Our target is a PTS system protein from the Terrabacteria group.

Target sequence: MKILAVCGMGLGSGLLLRMQAEKALKQLGVQADVEVSDMGSARALSATADLIITSEELAQQLGNVKPRVVTITNFVNLAEMVAKLEEALKDR

Starting antibody Fv, with VH and VL each numbered sequentially: VH: EVQLVESGGGLVQPGGSLRLSCAASGFTYNSVRMNWVRQAPGKGLEWVGQILSKYNSYTTHYAESVKGRFTISRDDSKNSLYLQMNSLKTEDTAVYYCAREDEADPGMLYWGQGTTVTVSS VL: DIVMTQTPLSLSVTPGQPASISCKSSQSLDPEIVALLNNWVLQKPGQSPQRLIYEASKRASGVPDRFSGSGSGTDFTLKISRVEAEDVGVYYCMQIFLTLTFGQGTKLEIK

Predicted starting complex, target first:
């Protein structure tokens, strides 16, 4: 399973998303590769991705893309990441 | 090849203004965050501020020491970053670097060679 | 705002000897997150800064294995197992969390 982490809020935000997603996936017992992407590449990369994790602002700009888009409000809140990934992965 | 070239430095009196430019090439400019970092003579590095990409509405952030006096802007059609410096103080004397972060490799900064600003009467 | 505090601020080392630089962060986030945001950079004389260590302990591409980073929470250490003449410059710890914060720098000289 391939997950794209996309964020542009500031320095290191993509790293933070990836690390929080990796921690949440480990807690959920799910195997996935989390890749950080800039917004300029995200639409093209979405064609081969299973899930996108991003902010609400960037999600609106992505528009309609193939994978489900999960939005995170607080990037340092692990409980939020776990809850939202658990919900997104139920439909598989 | 990634290149960042700063220009516009010079000598200016306290209370004066100066505008720095950074010309970018070798990468897709409109999707990256850009930063200004300075280094006073014989001192360490100090972050000045950043401007986010068009995808985050070009939002800016500033160090407290420059807030209200400096303004960061960009022109994506010219691959250019700007720093407008107003109400300059002697403590603003420094080499000014522009820097970019690659979002796909967080913490990897590409630096220009810098431009020197001297604030002195 | 966070503060990064380095010790020592200056270091004079005989070639072939080890060196160690400490850094403390005032960041109040979860210690595991703080460690992953910590980086070390080297500014060699007349050059722009270059990355040595990221995520507290991972060496950047092309960095010799004599450089190592360690630490967690708010306390970080950069070690050079055998200092060489090319290692002279100023070493900064820095933290990347939405903005960029540098320590004061540690100047390394060859004695």
């Amino acid at each position: 399973m391939k997950i794209l982490a996309v964020c542009g809020m500031g320095l290191g935000s993509g790293l933070l998303l990836r690390m929080q997603a990796e921690k949440a996936l480990k807690q959920l017992g799910v195997q996935a590769d989390v890749e950080v992407s800039d917004m300029g590449s995200a639409r093209a990369l979405s064609a081969t991705a299973d899930l996108i994790i991003t902010s609400e602002e960037l999600a609106q700009q992505l528009g309609n893309v193939k994978p489900r888009v999960v939005t995170i409000t607080n990037f340092v809140n692990l409980a939020e990441m776990v809850a939202k990934l658990e919900e997104a992965l139920k439909d598989r | 090849e990634v290149q960042l070239v700063e220009s516009g430095g010079g000598l200016v009196q306290p209370g004066g203004s100066l505008r720095l430019s950074c010309a970018a090439s070798g990468f897709t400019y409109n999707s990256v965050r850009m930063n200004w970092v300075r280094q006073a003579p014989g001192k360490g590095l100090e972050w000045v501020g950043q401007i986010l990409s068009k995808y985050n509405s070009y939002t800016t952030h500033y160090a407290e020491s420059v807030k209200g006096r400096f303004t960061i802007s960009r022109d994506d059609s010219k691959n250019s970053l700007y720093l407008q410096m107003n109400s300059l103080k002697t403590e603003d004397t420094a080499v000014y670097y522009c820097a970019r972060e690659d979002e796909a490799d967080p913490g990897m900064l590409y630096w220009g060679q810098g431009t020197t600003v001297t604030v002195s009467s | 705002d966070i503060v990064m505090t380095q010790t020592p601020l200056s270091l004079s080392v005989t070639p072939g000897q080890p060196a160690s630089i400490s850094c403390k962060s005032s960041q109040s986030l979860d210690p595991e997150i703080v460690a992953l945001l910590n980086n070390w950079v080297l500014q060699k004389p007349g050059q722009s800064p270059q990355r040595l260590i990221y995520e507290a302990s991972k060496r950047a591409s092309g960095v010799p294995d004599r450089f190592s980073g360690s630490g967690s929470g708010t306390d970080f250490t950069l070690k050079i197992s055998r200092v060489e003449a090319e290692d002279v410059g100023v070493y900064y710890c820095m933290q990347i969390f939405l903005t960029l914060t540098f320590g004061q720098g540690t100047k390394l000289e060859i004695k």

The structures here are computed, so every effect on binding is a prediction rather than a measurement.

## Mutant 1

We begin with threonine in place of VH Tyr55 and tryptophan in place of VL Leu36. The tyrosine rests against target Met39, Gly40 and Gln61, the leucine against target Met19. This mutant ranks worse than the starting design, which remains our reference. It cannot be placed reliably on the target, so contacts offer no explanation.

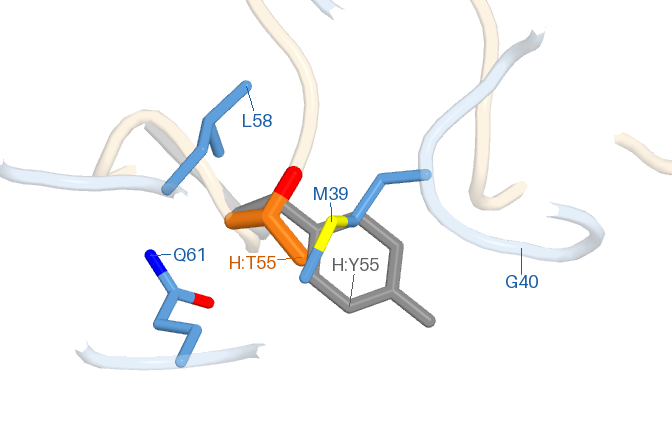
Threonine (orange) in place of VH Tyr55 (gray), overlaid on the reference pose beside target Met39, Gly40 and Gln61 (blue). These views use one predicted model apiece and draw its polar contacts as dashes; a bond that most other predictions lack is treated as absent in the text.

## Mutant 2

Next comes asparagine in place of VH Tyr55, with serine in place of VH Asn56, which touches target Gly8 and hydrogen-bonds to target Glu57. Predicted affinity is lower. Shrinking both neighbors may sacrifice packing, but we have no dependable pose to check.

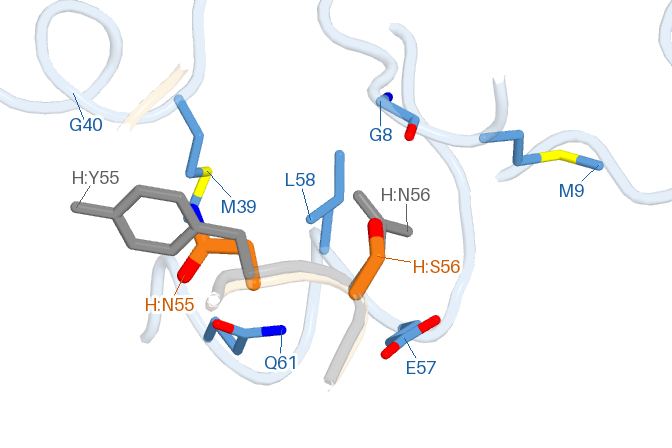
Asparagine and serine in place of VH Tyr55 and Asn56, overlaid on the reference pose near target Met39, Glu57 and Gln61.

## Mutant 3

Now consider alanine in place of VL Leu36, the partner of target Met19. It ranks better and becomes the reference. Alanine still reaches that methionine, and VL Leu98 picks up target Met9, although some contacts elsewhere lapse. A small side chain apparently suffices here and may ease crowding.

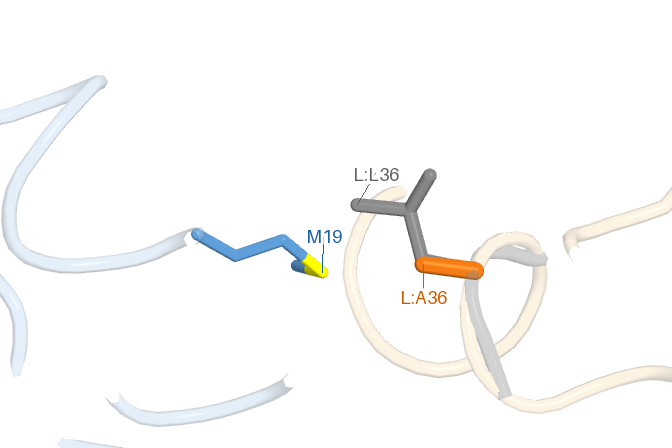
Alanine in place of VL Leu36, beside target Met19.

## Mutant 4

Here we have isoleucine in place of VL Leu29, which leans on target Val76. Predicted affinity is about the same, and the reference stands. Isoleucine makes no lasting contact, while VH Tyr55 regains its packing against target Gln61, so the two effects may cancel.

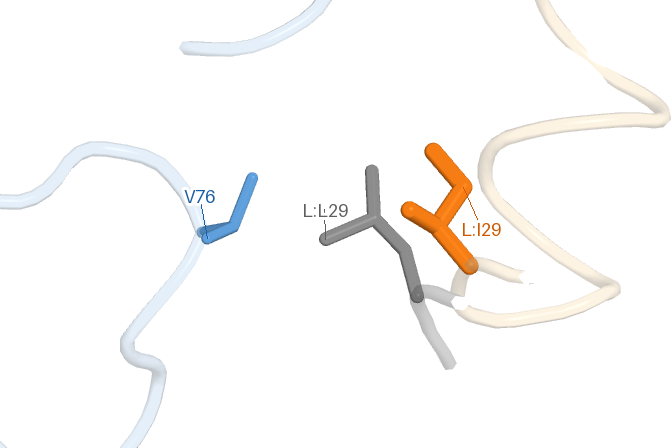
Isoleucine in place of VL Leu29, near target Val76.

## Mutant 5

This mutant has histidine in place of VL Leu29, beside target Val76, and arginine in place of VL Leu37, which grazes target Gly12 and Leu15. It underperforms in silico. No trustworthy pose emerges, though polar side chains plausibly suit this greasy surface poorly.

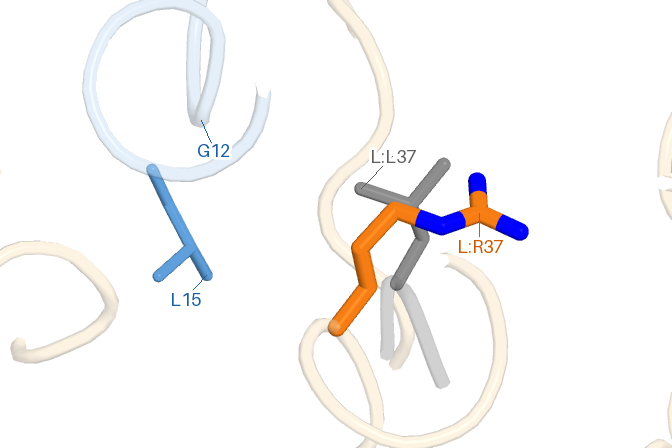
Arginine in place of VL Leu37, near target Gly12 and Leu15.

## Mutant 6

Take proline in place of VH Arg33 and aspartate in place of VL Glu32. The arginine lies against target Gly8 and Gly10, hydrogen-bonding to the latter's backbone; the glutamate forms a salt bridge with target Lys23.

Predicted affinity is higher, and both replacements carry forward. Aspartate keeps the bridge, proline only brushes target Gly8, and VL Leu100 recovers its contact with target Leu11. A compact, rigid residue may accommodate the target's glycine-rich loop better, but we cannot separate the two replacements.

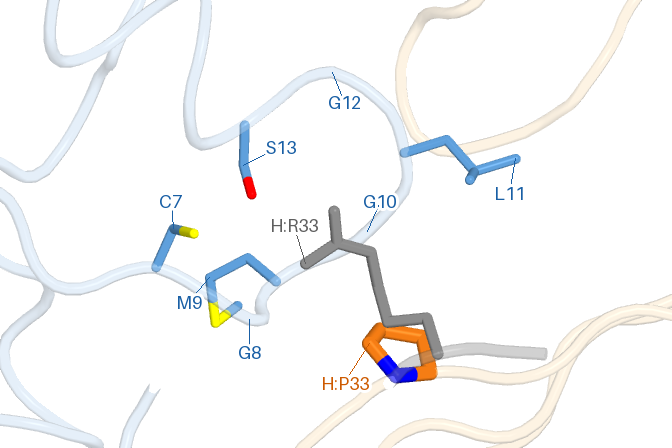
Proline in place of VH Arg33, beside target residues Cys7 through Ser13.

## Mutant 7

We turn to serine in place of VH Tyr29, which has no stable contact, and glycine in place of VH Pro106, which sits against target Leu15. The pair ranks worse than the reference. Serine hydrogen-bonds to target Asp38, but glycine hardly reaches the leucine. Losing the proline ring probably costs packing and loop stiffness.

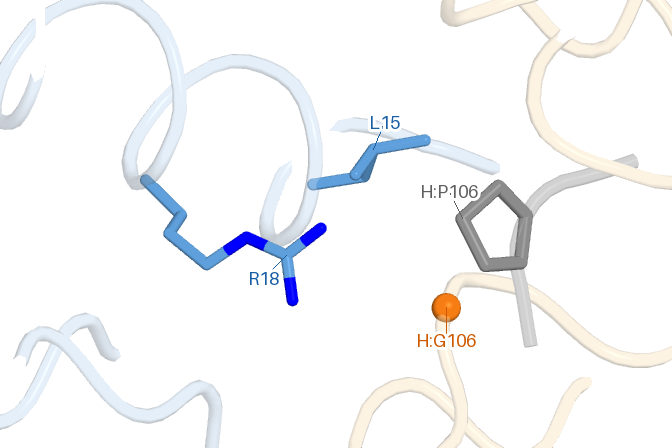
Glycine in place of VH Pro106, near target Leu15 and Arg18.

## Mutant 8

What about isoleucine in place of VH Asn56 and phenylalanine in place of VL Leu37? The asparagine hydrogen-bonds to target Glu57, and the leucine touches target Leu16.

The combination underperforms in silico. Isoleucine trades the hydrogen bond for target Met9 and Leu58, while phenylalanine spreads across target Gly12, Leu15 and Leu16. VH Tyr55 also loses its backbone hydrogen bond to target Gln61. The ring may be too bulky, though the contacts don't settle it.

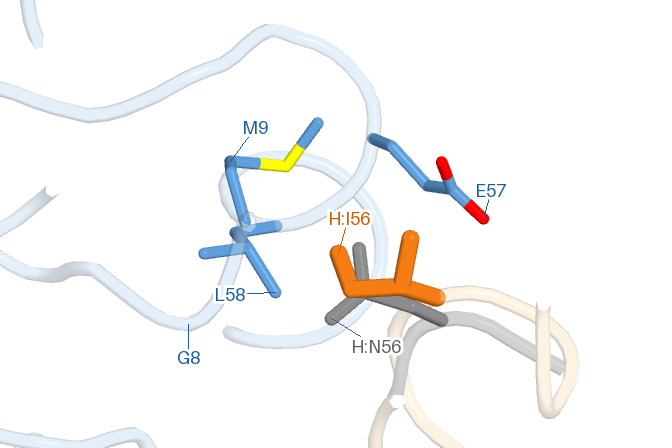
Isoleucine in place of VH Asn56, near target Met9, Glu57 and Leu58.

## Mutant 9

Now we have leucine in place of VH Pro33, which skims target Gly8, and arginine in place of VH Tyr55, which contacts target Met39 and Gln61. Predicted affinity is far lower. Without a reliable pose, we can only suspect that added bulk by the loop, or a charge replacing the ring, disrupts the fit.

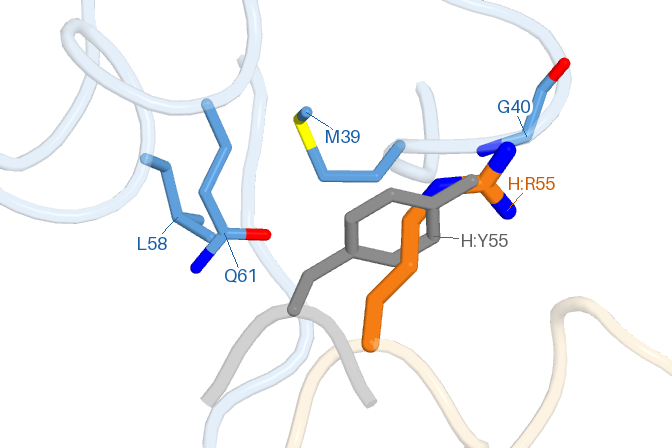
Arginine in place of VH Tyr55, near target Met39, Leu58 and Gln61.

## Mutant 10

The sole replacement here is lysine in place of VL Leu29, against target Val76. It ranks worse. Lysine finds no steady partner, and VL Leu37 shifts from target Leu16 to Leu15. Since isoleucine loses the valine contact without penalty, the likelier problem is a charge in hydrophobic surroundings.

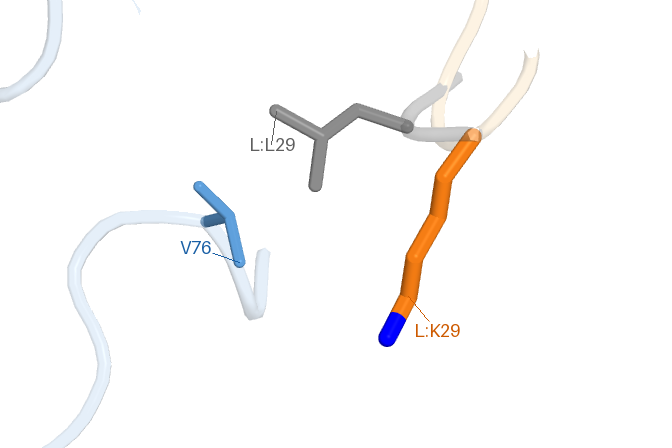
Lysine in place of VL Leu29, near target Val76.

## Mutant 11

Next is valine in place of VH Leu52, which presses on target Met9, with glutamine in place of VL Asp32, the salt-bridge partner of target Lys23. The reference outperforms this mutant in silico. Valine scarcely reaches the methionine, and glutamine hydrogen-bonds to the lysine without pairing charges. Either loss could account for the result.

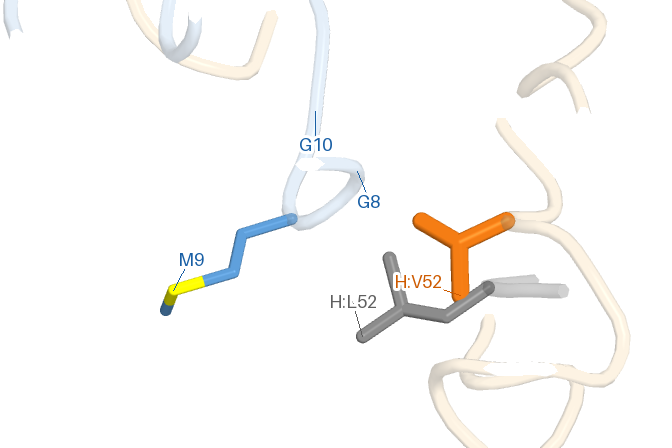
Valine in place of VH Leu52, beside target Gly8, Met9 and Gly10.

## Mutant 12

Consider methionine in place of VH Asn35, lightly touching target Leu11, and lysine in place of VH Tyr55, against target Met39 and Gln61. This one ranks far worse and yields no credible pose. The echo of mutant 9 suggests that positive charge is unwelcome at VH 55, although neither mutant tests that alone.

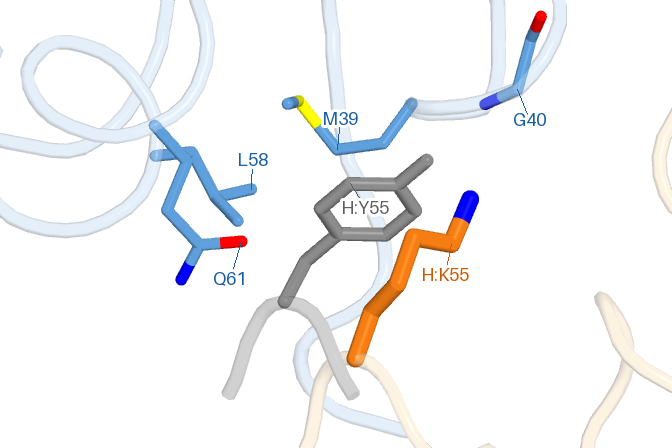
Lysine in place of VH Tyr55, near target Met39, Leu58 and Gln61.

## Mutant 13

Serine in place of the unengaged VH Tyr29 returns, now with proline in place of VH Glu103, which touches target Cys7 and lies close to target Asp38. Predicted affinity is higher, giving us a new reference.

Serine again hydrogen-bonds to that aspartate, and proline settles against target Ser37 and Asp38. Nearby, VH Pro106 gains target Val36 and VH Leu109 gains target Leu11. Relief of repulsion between two acids is a plausible reason, though serine may contribute too.

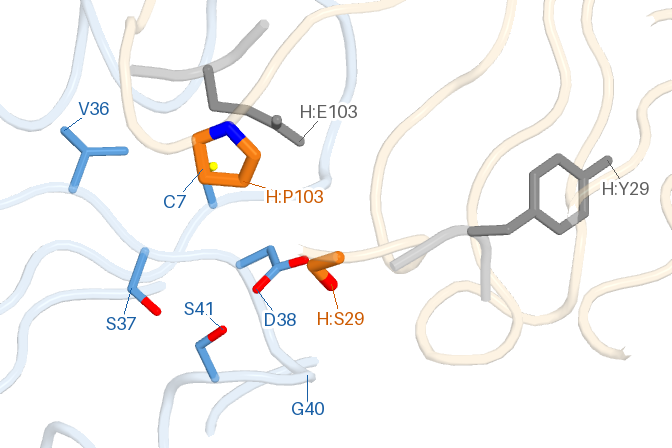
Proline and serine in place of VH Glu103 and Tyr29, near target Cys7, Ser37 and Asp38.

## Mutant 14

Here is phenylalanine in place of VH Asn30, which grazes target Asp38, and valine in place of VH Tyr55, still against target Met39 and Gln61. Together they rank worse. Phenylalanine finds nothing to hold. Valine touches target Met39 and Leu58 and keeps the backbone hydrogen bond to target Gln61, but no longer packs against it, perhaps for lack of reach.

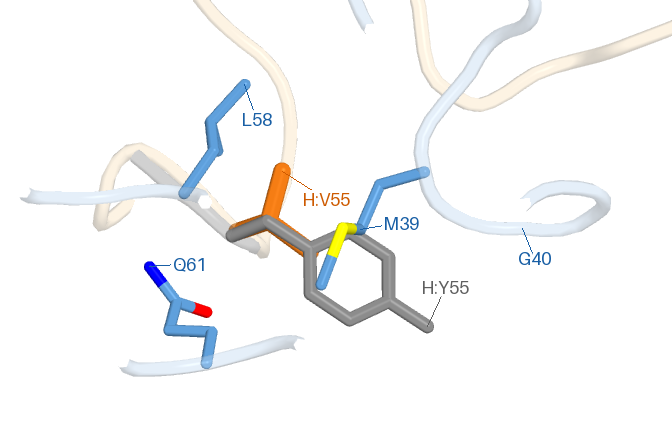
Valine in place of VH Tyr55, beside target Met39, Leu58 and Gln61.

## Mutant 15

We move to threonine in place of VH Pro33, now resting on target Gly10, and tyrosine in place of VL Ile33, which contacts target Met19, Gln20 and Val76.

Predicted affinity comes out lower. Threonine only skims the loop, while tyrosine reaches further and hydrogen-bonds to target Gln20. Meanwhile VH Leu52 loses target Met9 and VL Phe97 loses target Val76, so the local gains may come at the expense of packing elsewhere.

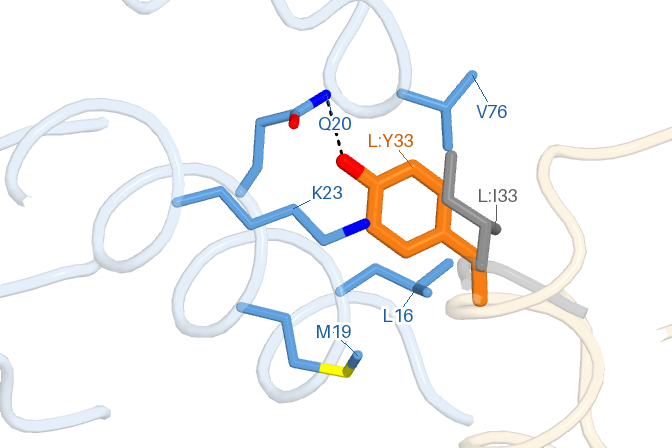
Tyrosine in place of VL Ile33, among target Leu16, Met19, Gln20, Lys23 and Val76.

## Mutant 16

Isoleucine in place of VH Asn56 appears again, with leucine in place of VH Pro103. The asparagine hydrogen-bonds to target Glu57; the proline touches target Ser37 and Asp38. This mutant outperforms the reference in silico and succeeds it.

Isoleucine meets target Met9 and Leu58, and leucine adds target Cys7 and Val36 to the proline's contacts. Broader hydrophobic packing seems to outweigh the hydrogen bonds given up. The contrast with mutant 8 suggests that the accompanying residues matter.

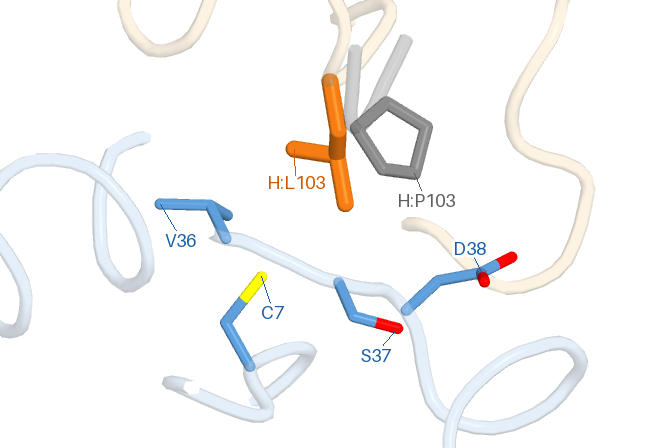
Leucine in place of VH Pro103, beside target Cys7, Val36, Ser37 and Asp38.

## Mutant 17

Now take tyrosine in place of VH Val32, which brushes target Asp38, and asparagine in place of VL Leu98, which lies on target Gly10 and shares a backbone hydrogen bond with target Leu11.

The mutant ranks worse. Asparagine keeps the backbone bond but loses the packing. Tyrosine hydrogen-bonds to target Asp38, while VH Ser29, Asn30 and Ser31 lose interactions with it, suggesting that the ring displaces its neighbors.

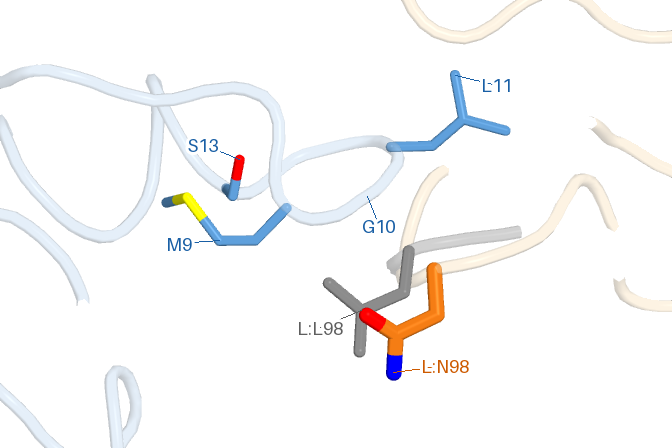
Asparagine in place of VL Leu98, near target Met9, Gly10 and Leu11.

## What the target wants

The best design is mutant 16, which ranks far better than the start. It carries VH Ser29, Pro33, Ile56 and Leu103, with VL Asp32 and Ala36.

Its sequence: VH: EVQLVESGGGLVQPGGSLRLSCAASGFTSNSVPMNWVRQAPGKGLEWVGQILSKYISYTTHYAESVKGRFTISRDDSKNSLYLQMNSLKTEDTAVYYCAREDLADPGMLYWGQGTTVTVSS VL: DIVMTQTPLSLSVTPGQPASISCKSSQSLDPDIVAALNNWVLQKPGQSPQRLIYEASKRASGVPDRFSGSGSGTDFTLKISRVEAEDVGVYYCMQIFLTLTFGQGTKLEIK

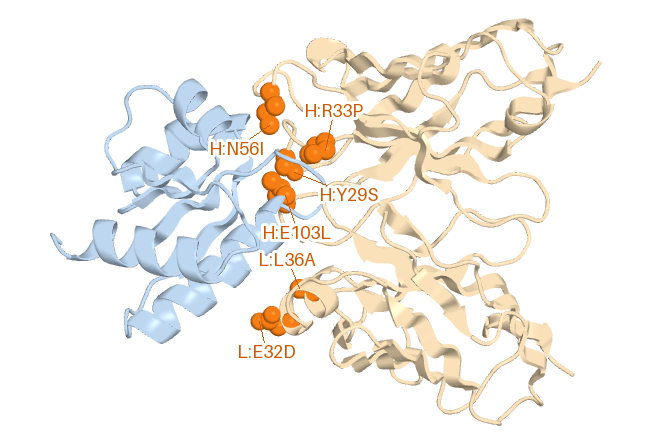
The final complex, with the target pale blue, the binder pale orange and side chains that differ from the start as orange spheres.

The predictions favor a largely hydrophobic grip on the target's loop from Cys7 to Gly12. That means a compact proline at VH 33 and aliphatic side chains at VH 52, 56 and 103. VH Asn35 and Leu109 join VL Ile96 and Leu100 around target Leu11, while VH Glu101 and the VL Leu98 backbone hydrogen-bond to the loop's backbone.

On one flank, they favor tyrosine at VH 55 against target Met39 and Gln61, and small, neutral polar residues at VH 29 to 31 around target Asp38. On the other, they favor nonpolar side chains at VL 29, 33, 37 and 97 over target Leu16, Met19 and Val76. Alanine at VL 36, proline at VH 106 on target Leu15, and an acid at VL 32 facing target Lys23 complete that side.

They disfavor an acid at VH 103, positive charge at VH 55 or VL 29, and large rings that gain contacts at their neighbors' expense. Most replacements come in pairs, so these preferences are largely inferences, with the most direct support at VL 29 and VL 36.